# A nanobody on the strands of a NIPSNAP protein

The surface this nanobody covers is mostly β-strand, with neighbouring loops, and it mixes charged side chains with nonpolar ones. It belongs to a NIPSNAP protein from Rhodanobacteraceae, and the sequence shown may be one domain of that protein.

Target: MHRRIVGQYSVEVRTLRTSMGAWKAAYIVEPALHAGPHDFVMITLLEDFDAERKAVDAAMEKGSRHAEWLADARSAYSG

Starting nanobody: QVQLVESGGGLVQAGGSLRLSCAASGFPLSLAITYWYRQAPGKEREWVAAIWNVGNATEYADSVKGRFTISRDNAKNTVYLQMNSLKPEDTAVYYCYVLYRRRYWGQGTQVTVSA

Predicted structure:
């Protein structure tokens, strides 16, 4: 559900609500177009959040920066 | 070589208990996010429970809260689903689903709950 395209990468966010009512988040960065199984980067945020929206926004921002960094690095080498 | 092997399924009467296991080889489950999913005949696969790699945080679908418990034994590299107070509507094939550098599905284990 929480997915964004950033250059040639897809950023997916996953969340979990703990029994204490806090929210955890993780992001996954992977190629936007792929055939079959592929490697991805997954980072689980260490921060807890008091709302789902905040967890999603934080993970999406960090994941998007990660994807932008990867896209920019490729563009710089080919430019 | 990554493998996921589910076990522990079977036939049980309503009100009974089963414990499912998802044993992994090739990577540590302590670094992964692990889910249990299930699929009943004629229905879409649905999420049941999750256990995360940070803080051992767990979450459950509303339909199983209070009856099912997900846990991880890092020494055995195995995630469990303890299913208590089973109902006929829990009948399904149960799959473990693991996120660690790739997405892995187990083969599934059948759980059948008779009235």
């Amino acid at each position: 559900m929480h997915r964004r395209i950033v250059g040639q990468y897809s950023v997916e966010v996953r969340t979990l609500r703990t029994s204490m009512g806090a929210w955890k988040a993780a992001y996954i960065v992977e190629p936007a177009l792929h055939a079959g199984p592929h490697d991805f980067v997954m980072i689980t945020l260490l921060e807890d959040f008091d709302a789902e929206r905040k967890a999603v926004d934080a993970a999406m921002e960090k994941g998007s920066r990660h994807a932008e960094w990867l896209a920019d690095a490729r563009s710089a080498y080919s430019g | 070589q990554v493998q996921l092997v589910e076990s522990g399924g079977g036939l049980v009467q309503a009100g009974g208990s089963l414990r499912l296991s998802c044993a992994a080889s090739g990577f540590p489950l302590s670094l992964a996010i692990t889910y249990w999913y299930r699929q009943a005949p004629g229905k879409e696969r649905e999420w049941v429970a999750a256990i995360w790699n940070v803080g051992n945080a767990t979450e459950y679908a509303d339909s199983v809260k209070g009856r099912f418990t997900i846990s991880r034994d890092n020494a055995k590299n195995t995630v469990y689903l303890q299913m208590n107070s089973l109902k006929p509507e829990d009948t399904a094939v149960y799959y473990c689903y693991v996120l660690y550098r790739r997405r892995y599905w187990g083969q599934g284990t059948q759980v059948t709950v008779s009235a």

All structures and outcomes here are computed, and none has been tested by experiment. Numbering runs sequentially along each chain rather than by an antibody scheme. Each mutant carries swaps in the binder and is compared with the best design so far, from which it is made.

At the start, the binder's CDR1 meets target R14 and M42. In CDR2, W52 lies across the strands and N53 hydrogen-bonds to target T44. CDR3 reaches the loop around target F40, and its R103 forms salt bridges with target E12 and E30.

## CDR3 and the target loop

What does L99I/R102S do to the starting design?

Result: Predicted binding is much weaker. Binder L99 rests against target R14, F40 and M42, while R102 contacts target H38 and forms a salt bridge with D39. Serine cannot keep that charge pair, but the mutant has no reliable modelled position, so neither swap can be singled out.

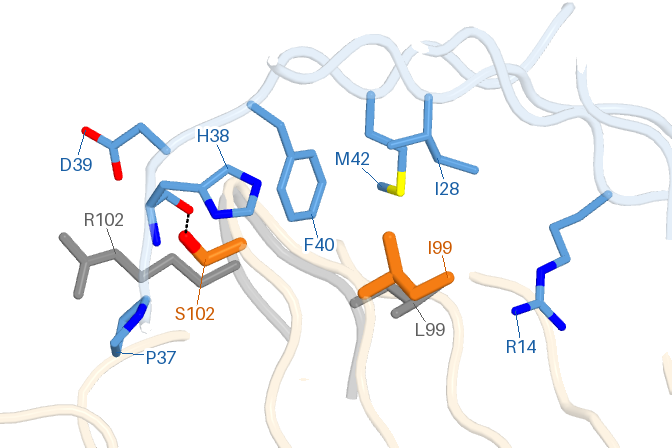
L99I/R102S near target R14, D39, F40 and M42, with old side chains gray, new ones orange and target residues blue. Throughout, dashed lines are the polar contacts of just the one model drawn; the text follows the consensus of the predictions, so the two can differ.

How does N56D/R101N fare?

Result: It ranks better, and both swaps are carried forward. Position 56 in CDR2 has no steady contact before or after. Position 101 in CDR3 keeps its backbone-to-backbone hydrogen bond with target F40, a bond that needs no arginine side chain. The contacts do not explain the gain, though a less positive binder might suit a surface bearing arginines and a lysine.

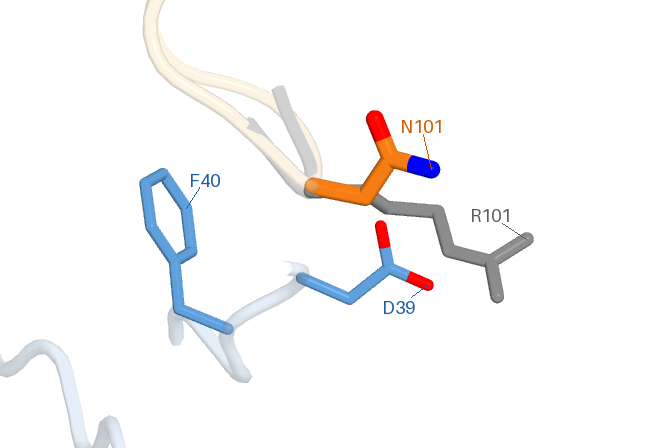
R101N beside target D39 and F40.

What happens with Y100W/R102T?

Result: This mutant is expected to be a much weaker binder. Binder Y100 only grazes target F40 and M42, and tryptophan adds bulk there, while threonine at 102 gives up the salt bridge to target D39. Either could matter, but the model cannot place the binder with confidence.

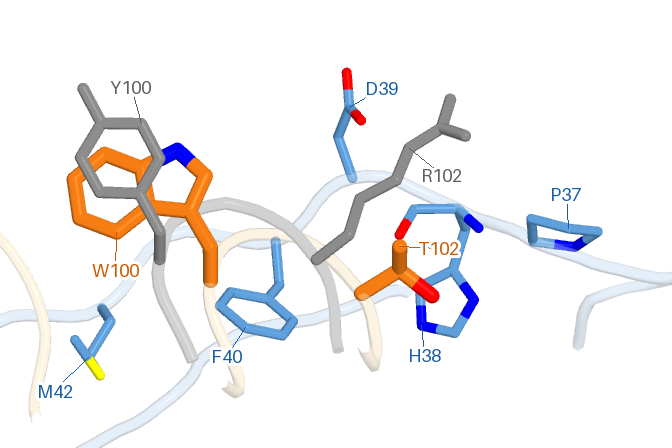
Y100W/R102T laid onto the earlier design's pose, near target D39, F40 and M42.

And with I33L/R102S?

Result: Predicted binding is stronger, making this the best design so far. In CDR1, L33 touches target M42 as isoleucine did. S102 trades the D39 salt bridge for a hydrogen bond to the backbone of target H38, so that charge pair appears dispensable here. Binder E59 gains a hydrogen bond to the backbone of target R17, while Y35 loses its bond to R14 and L99 its contact with M42. R102S also appears in the first mutant, so its effect may depend on the swaps around it.

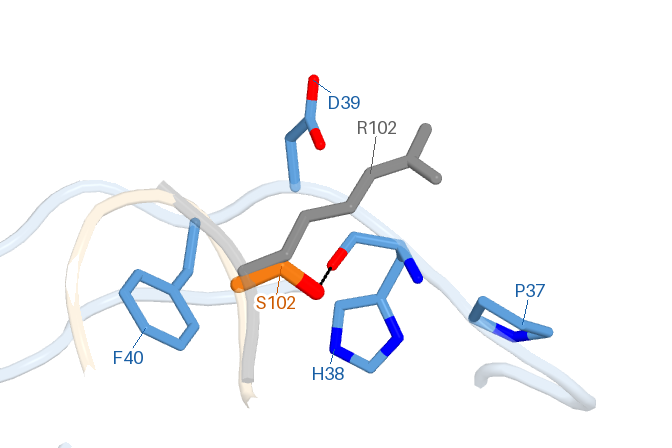
R102S beside target P37, H38, D39 and F40.

## Around target R14

What comes of Y35D/Y97H?

Result: It ranks far worse. Both binder tyrosines lightly touch target R14. D35 forms a salt bridge with it, while H97 has no steady contact. Despite new contacts from binder L33 and L99, CDR2 loosens: N53 loses its hydrogen bond to target T44, A57 leaves K24, and E59 no longer rests against R17. The new charge pair may come at the cost of a shifted fit.

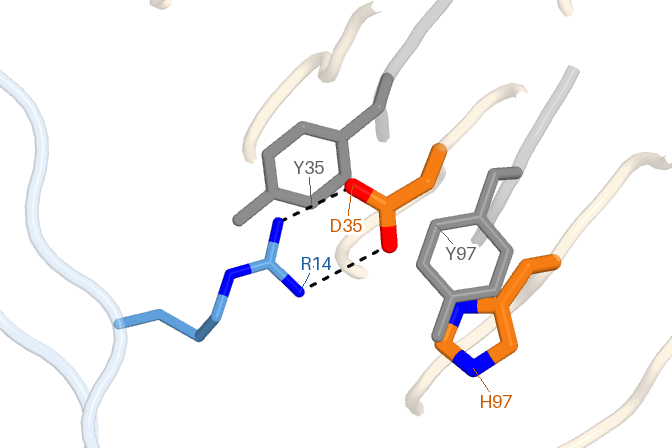
Y35D/Y97H next to target R14.

How does G55E/L99I compare?

Result: It is expected to be a stronger binder, and both swaps stay. Binder L99 reaches target R14 and F40, whereas I99 also reaches I28 and M42. Isoleucine branches closer to the backbone and plausibly fits this largely nonpolar patch better in the present design, although the first mutant shows that it is no guarantee. E55 brushes target K24, where glycine had no steady contact. Binder Y35 settles against R14, and the hydrogen bonds from N101 and S102 to the target loop disappear. The two swaps share the credit.

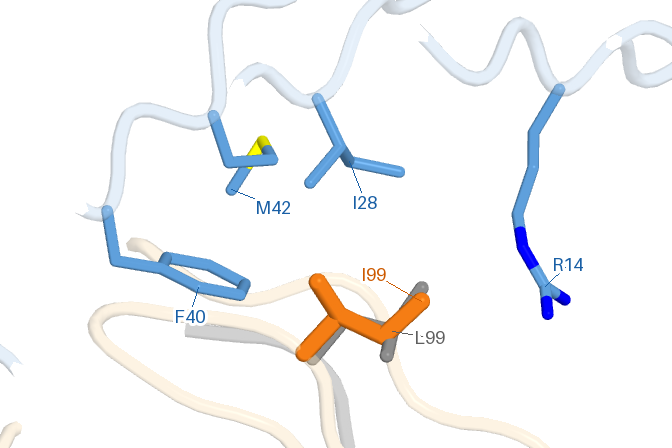
L99I among target R14, I28, F40 and M42.

What is the effect of Y100I/R103N?

Result: Predicted binding is far weaker, and no dependable arrangement emerges. Binder R103 lies against target F40 and pairs with E12 and E30, despite the like charges of R3 and R14 nearby. Asparagine is shorter and neutral, so it cannot make those salt bridges. Removing the ring at 100, beside target F40 and M42, may also contribute.

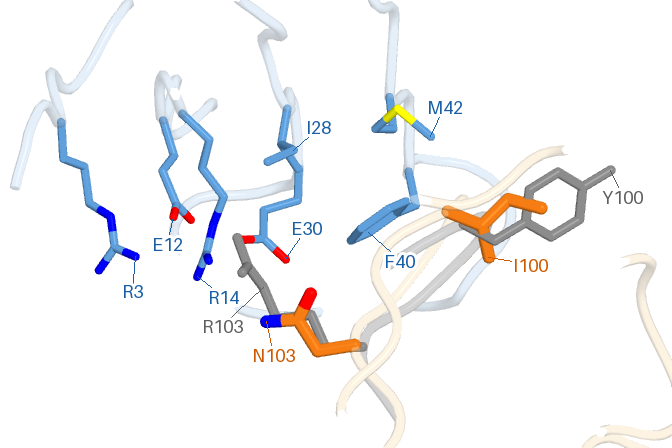
Y100I/R103N laid onto the earlier design's pose, near target E12, E30, F40 and M42.

Where does W52F/I99L land?

Result: It ranks far worse. Binder W52 spans target R14, T15, L16, K24, A25, A26 and T44, and the smaller phenylalanine ring no longer reaches A26 or T44. L99 keeps only R14, losing I28, F40 and M42. Coverage shrinks at both sites, which probably accounts for the drop.

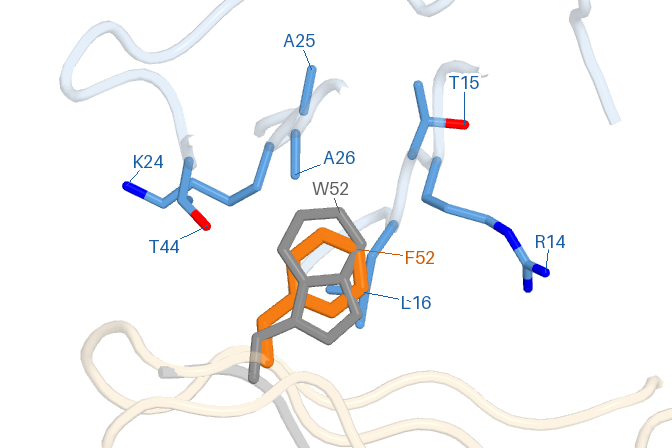
W52F over target R14, L16, K24, A26 and T44.

What about L33I/I99L?

Result: Predicted binding is weaker. Both positions return to their starting residues. I33 still meets target M42, but L99 misses I28, and binder Y35 comes away from R14. Hydrogen bonds appear between binder E55 and target K24 and from N101 and S102 to the target loop, yet the mutant still loses. Close nonpolar fit may count for more here than those bonds.

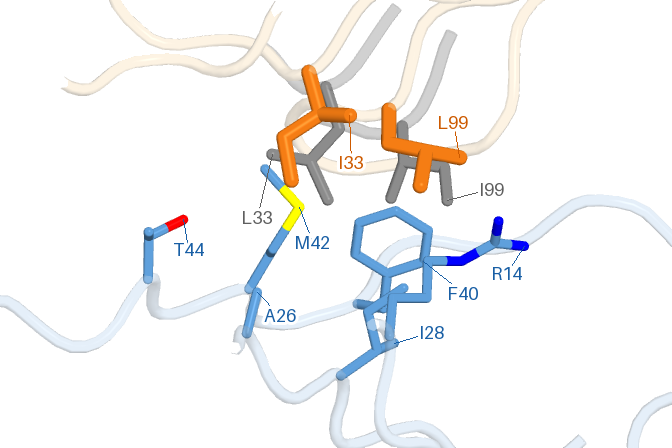
L33I/I99L near target R14, I28, F40 and M42.

## CDR2 and the flanking contacts

How does the design respond to Y35F/N53K?

Result: A much weaker binder is expected. Phenylalanine keeps the ring that binder Y35 sets against target R14 but drops the hydroxyl. Lysine replaces the short amide that hydrogen-bonds to target T44 with a long, charged chain. That bond is a plausible casualty, though the modelled complex is too uncertain to show it.

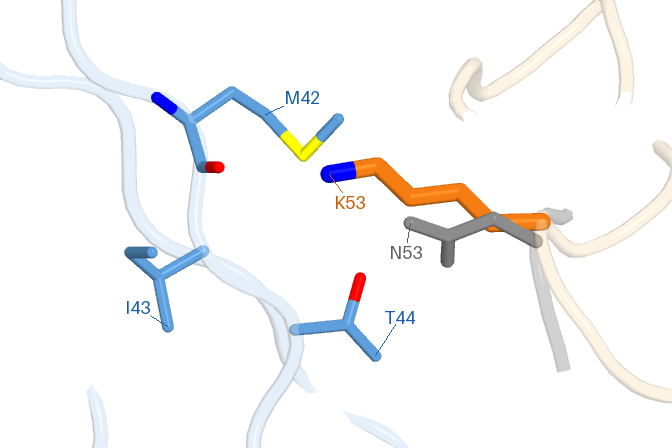
N53K laid onto the earlier design's pose, beside target M42, I43 and T44.

What does N53M/I99L bring?

Result: It ranks far worse, with no trustworthy placement on the target. Methionine lacks the amide that binder N53 offers target T44, and leucine changes the fit against target I28, F40 and M42. Since L33I/I99L keeps a defined interface, the swap at 53 is the likelier source of the added disruption.

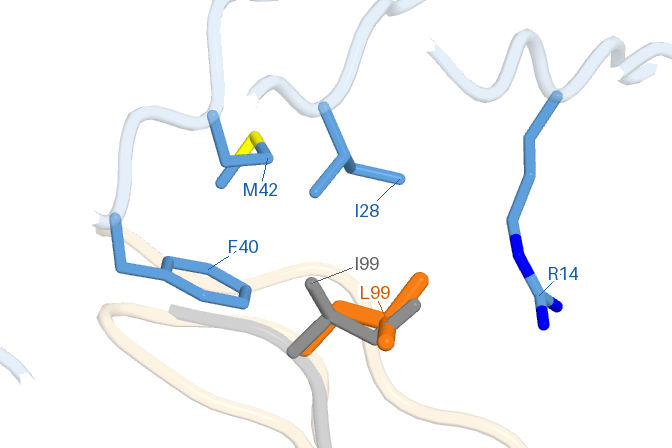
I99L laid onto the earlier design's pose, among target R14, I28, F40 and M42.

How does E55L/T58E turn out?

Result: Predicted binding is weaker. L55 lies against target K24 and T44, where glutamate only brushed K24. However, binder W52 and N53 both lose T44, and Y35 loses R14, so leucine may be displacing more useful partners. E58 skims target L16, R17 and T18 as threonine did, but no longer S19.

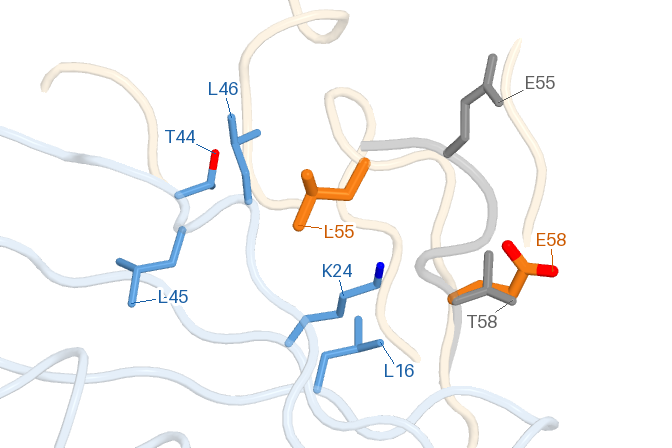
E55L/T58E near target L16, K24 and T44.

What follows from L33M/R103F?

Result: This is expected to be a far weaker binder, and its position is unresolved. Methionine is a longer, more flexible partner for target M42 than leucine. Phenylalanine at 103 could in principle lie against target F40, but it offers no charge to E12 and E30. As with R103N, losing those salt bridges is a reasonable suspect.

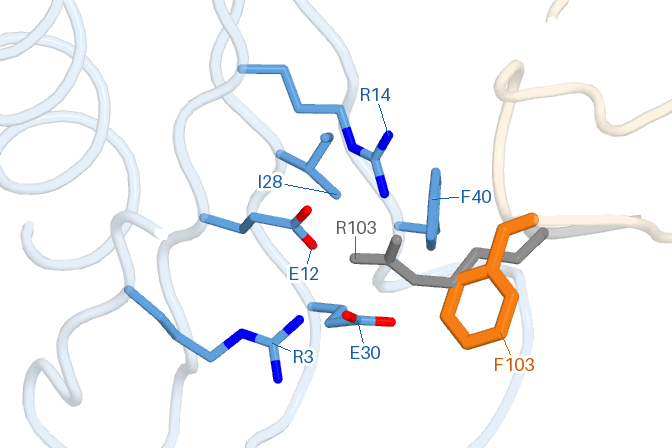
R103F laid onto the earlier design's pose, near target E12, E30 and F40.

And D56W/I99V?

Result: It ranks far worse, and the model finds no convincing fit. Binder D56 now sits at the fringe of target T18 and K24, where tryptophan would add bulk and remove a negative charge. Valine keeps the branching of I99 but is a carbon shorter, perhaps too small to reach across target R14, I28, F40 and M42.

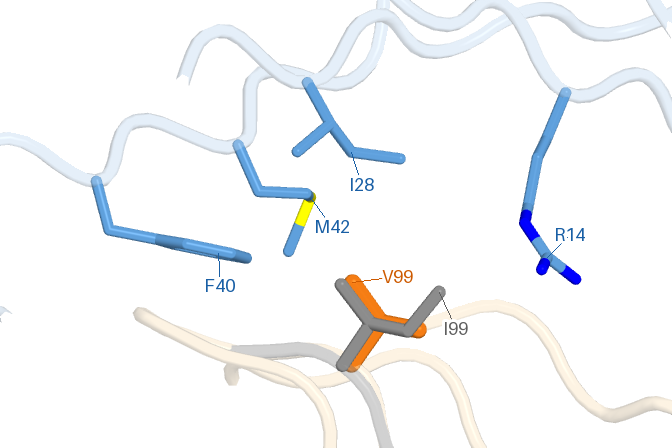
I99V laid onto the earlier design's pose, among target R14, I28, F40 and M42.

What does T58E/S102T do?

Result: Predicted binding is weaker, though the contacts change little. E58 still skims target L16 through S19, and T102 grazes F40 as serine did. Binder N101 gains contact with target P37, while R103 loses F40. Both mutants containing T58E rank worse, but the contacts offer no clear cause at that position.

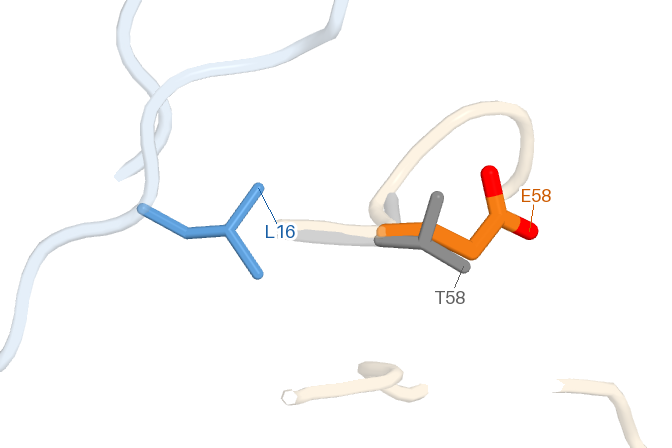
T58E beside target L16.

## The strand face and the F40–M42 patch

How does I99D/Y100M rank?

Result: It ranks far worse, without a credible bound position. Aspartate at 99 might pair with target R14, but it would also put a charge against nonpolar I28, F40 and M42, which is probably costly. Methionine at 100 removes the neighbouring aromatic ring as well.

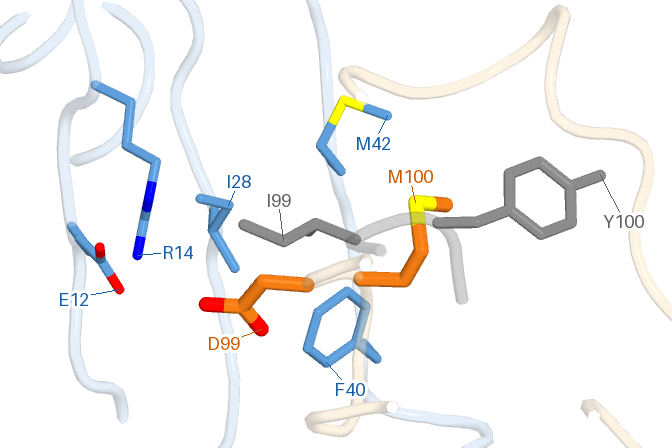
I99D/Y100M laid onto the earlier design's pose, near target R14, I28, F40 and M42.

What happens with W52E/Y100D?

Result: Predicted binding is much weaker, and the placement is uncertain. Both binder rings become acids. Although target R14 and K24 are positive, glutamate probably cannot replace the broad, flat face that W52 lays over L16, A25 and A26. Aspartate at 100 is likewise an unlikely partner for target F40 and M42.

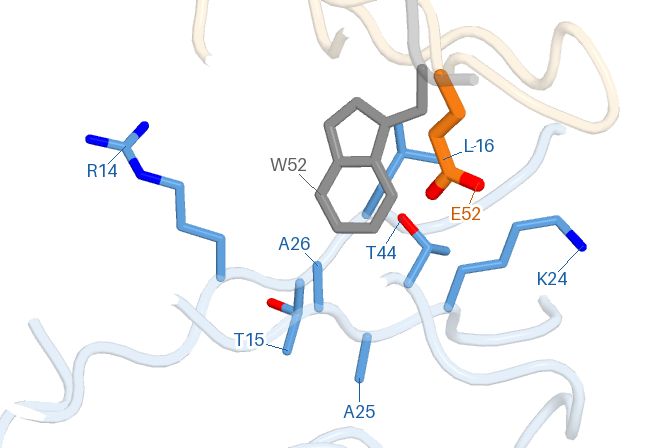
W52E laid onto the earlier design's pose, over target R14, L16, K24 and A26.

How does W52V/D56I fare?

Result: A far weaker binder is expected, again with no settled position. Valine is nonpolar but much smaller than tryptophan, and isoleucine removes the binder's acid near target K24. Together with W52F and W52E, this suggests that position 52 needs a large surface as well as nonpolar character.

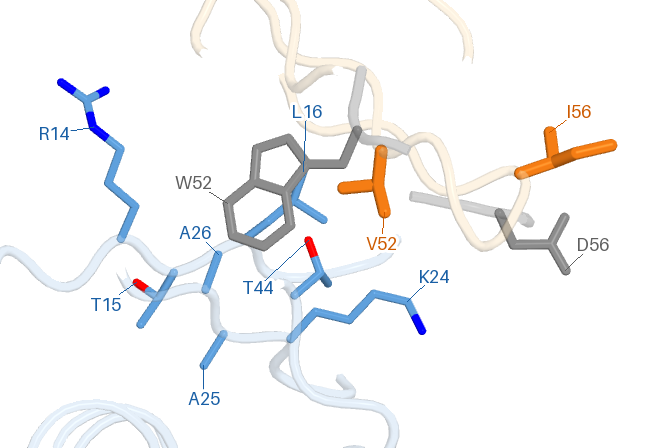
W52V/D56I laid onto the earlier design's pose, near target L16, K24, A26 and T44.

What comes of Y35E/Y100I?

Result: It ranks far worse. E35 forms a salt bridge with target R14 in place of the tyrosine's contact, and I100 grazes F40 and M42 as before. As with Y35D, a new charge pair accompanies a large predicted loss. An exposed salt bridge may not repay the loss of the tyrosine, though the swap at 100 could share the blame.

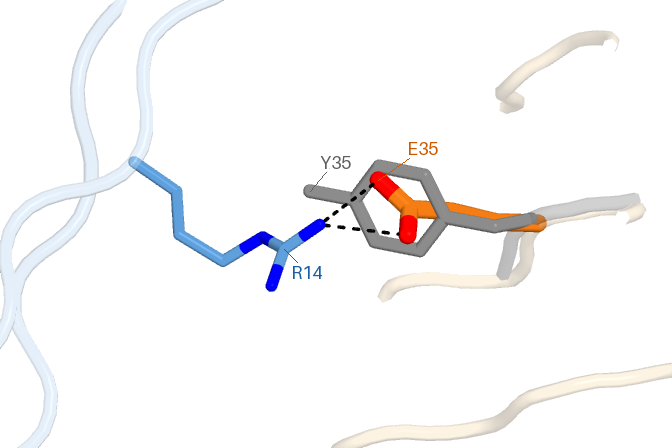
Y35E next to target R14.

## What this target wants from a binder

The best design overall carries I33L/G55E/N56D/L99I/R101N/R102S. It ranks far better than the start, and its interface is predicted with confidence.

Final nanobody: QVQLVESGGGLVQAGGSLRLSCAASGFPLSLALTYWYRQAPGKEREWVAAIWNVEDATEYADSVKGRFTISRDNAKNTVYLQMNSLKPEDTAVYYCYVIYNSRYWGQGTQVTVSA

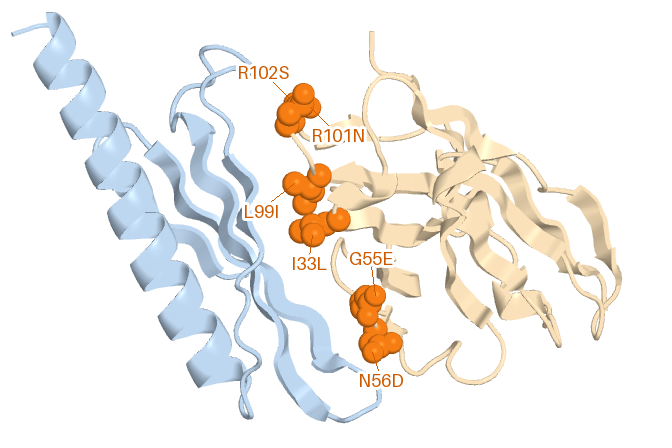
The whole final complex, with the target pale blue, the binder pale orange and side chains that differ from the start as orange spheres.

Every mutant changes two positions, so preferences for single residues are inferences. In CDR2, the predictions favor a broad tryptophan at 52 across the target's strands and a short polar asparagine at 53 bonded to target T44. Binder V54 and A57 add small nonpolar contacts around target K24, and E59 bonds to the backbone of R17.

In CDR1, they favor leucine at 33 against target M42 and tyrosine at 35 against R14. In CDR3, they favor isoleucine at 99 across target R14, I28, F40 and M42, and a long, positive arginine at 103 for E12 and E30. Tyrosine at 100 makes little contact, yet every mutant replacing it ranks far worse. Smaller neutral polar residues serve at 101 and 102, and acids are accepted at 55 and 56.

The predictions argue against shrinking W52, replacing N53, neutralizing R103, and putting an acid at 35, 58 or 99. Overall, they favor close coverage of the strands and the nonpolar patch over additional salt bridges to target R14.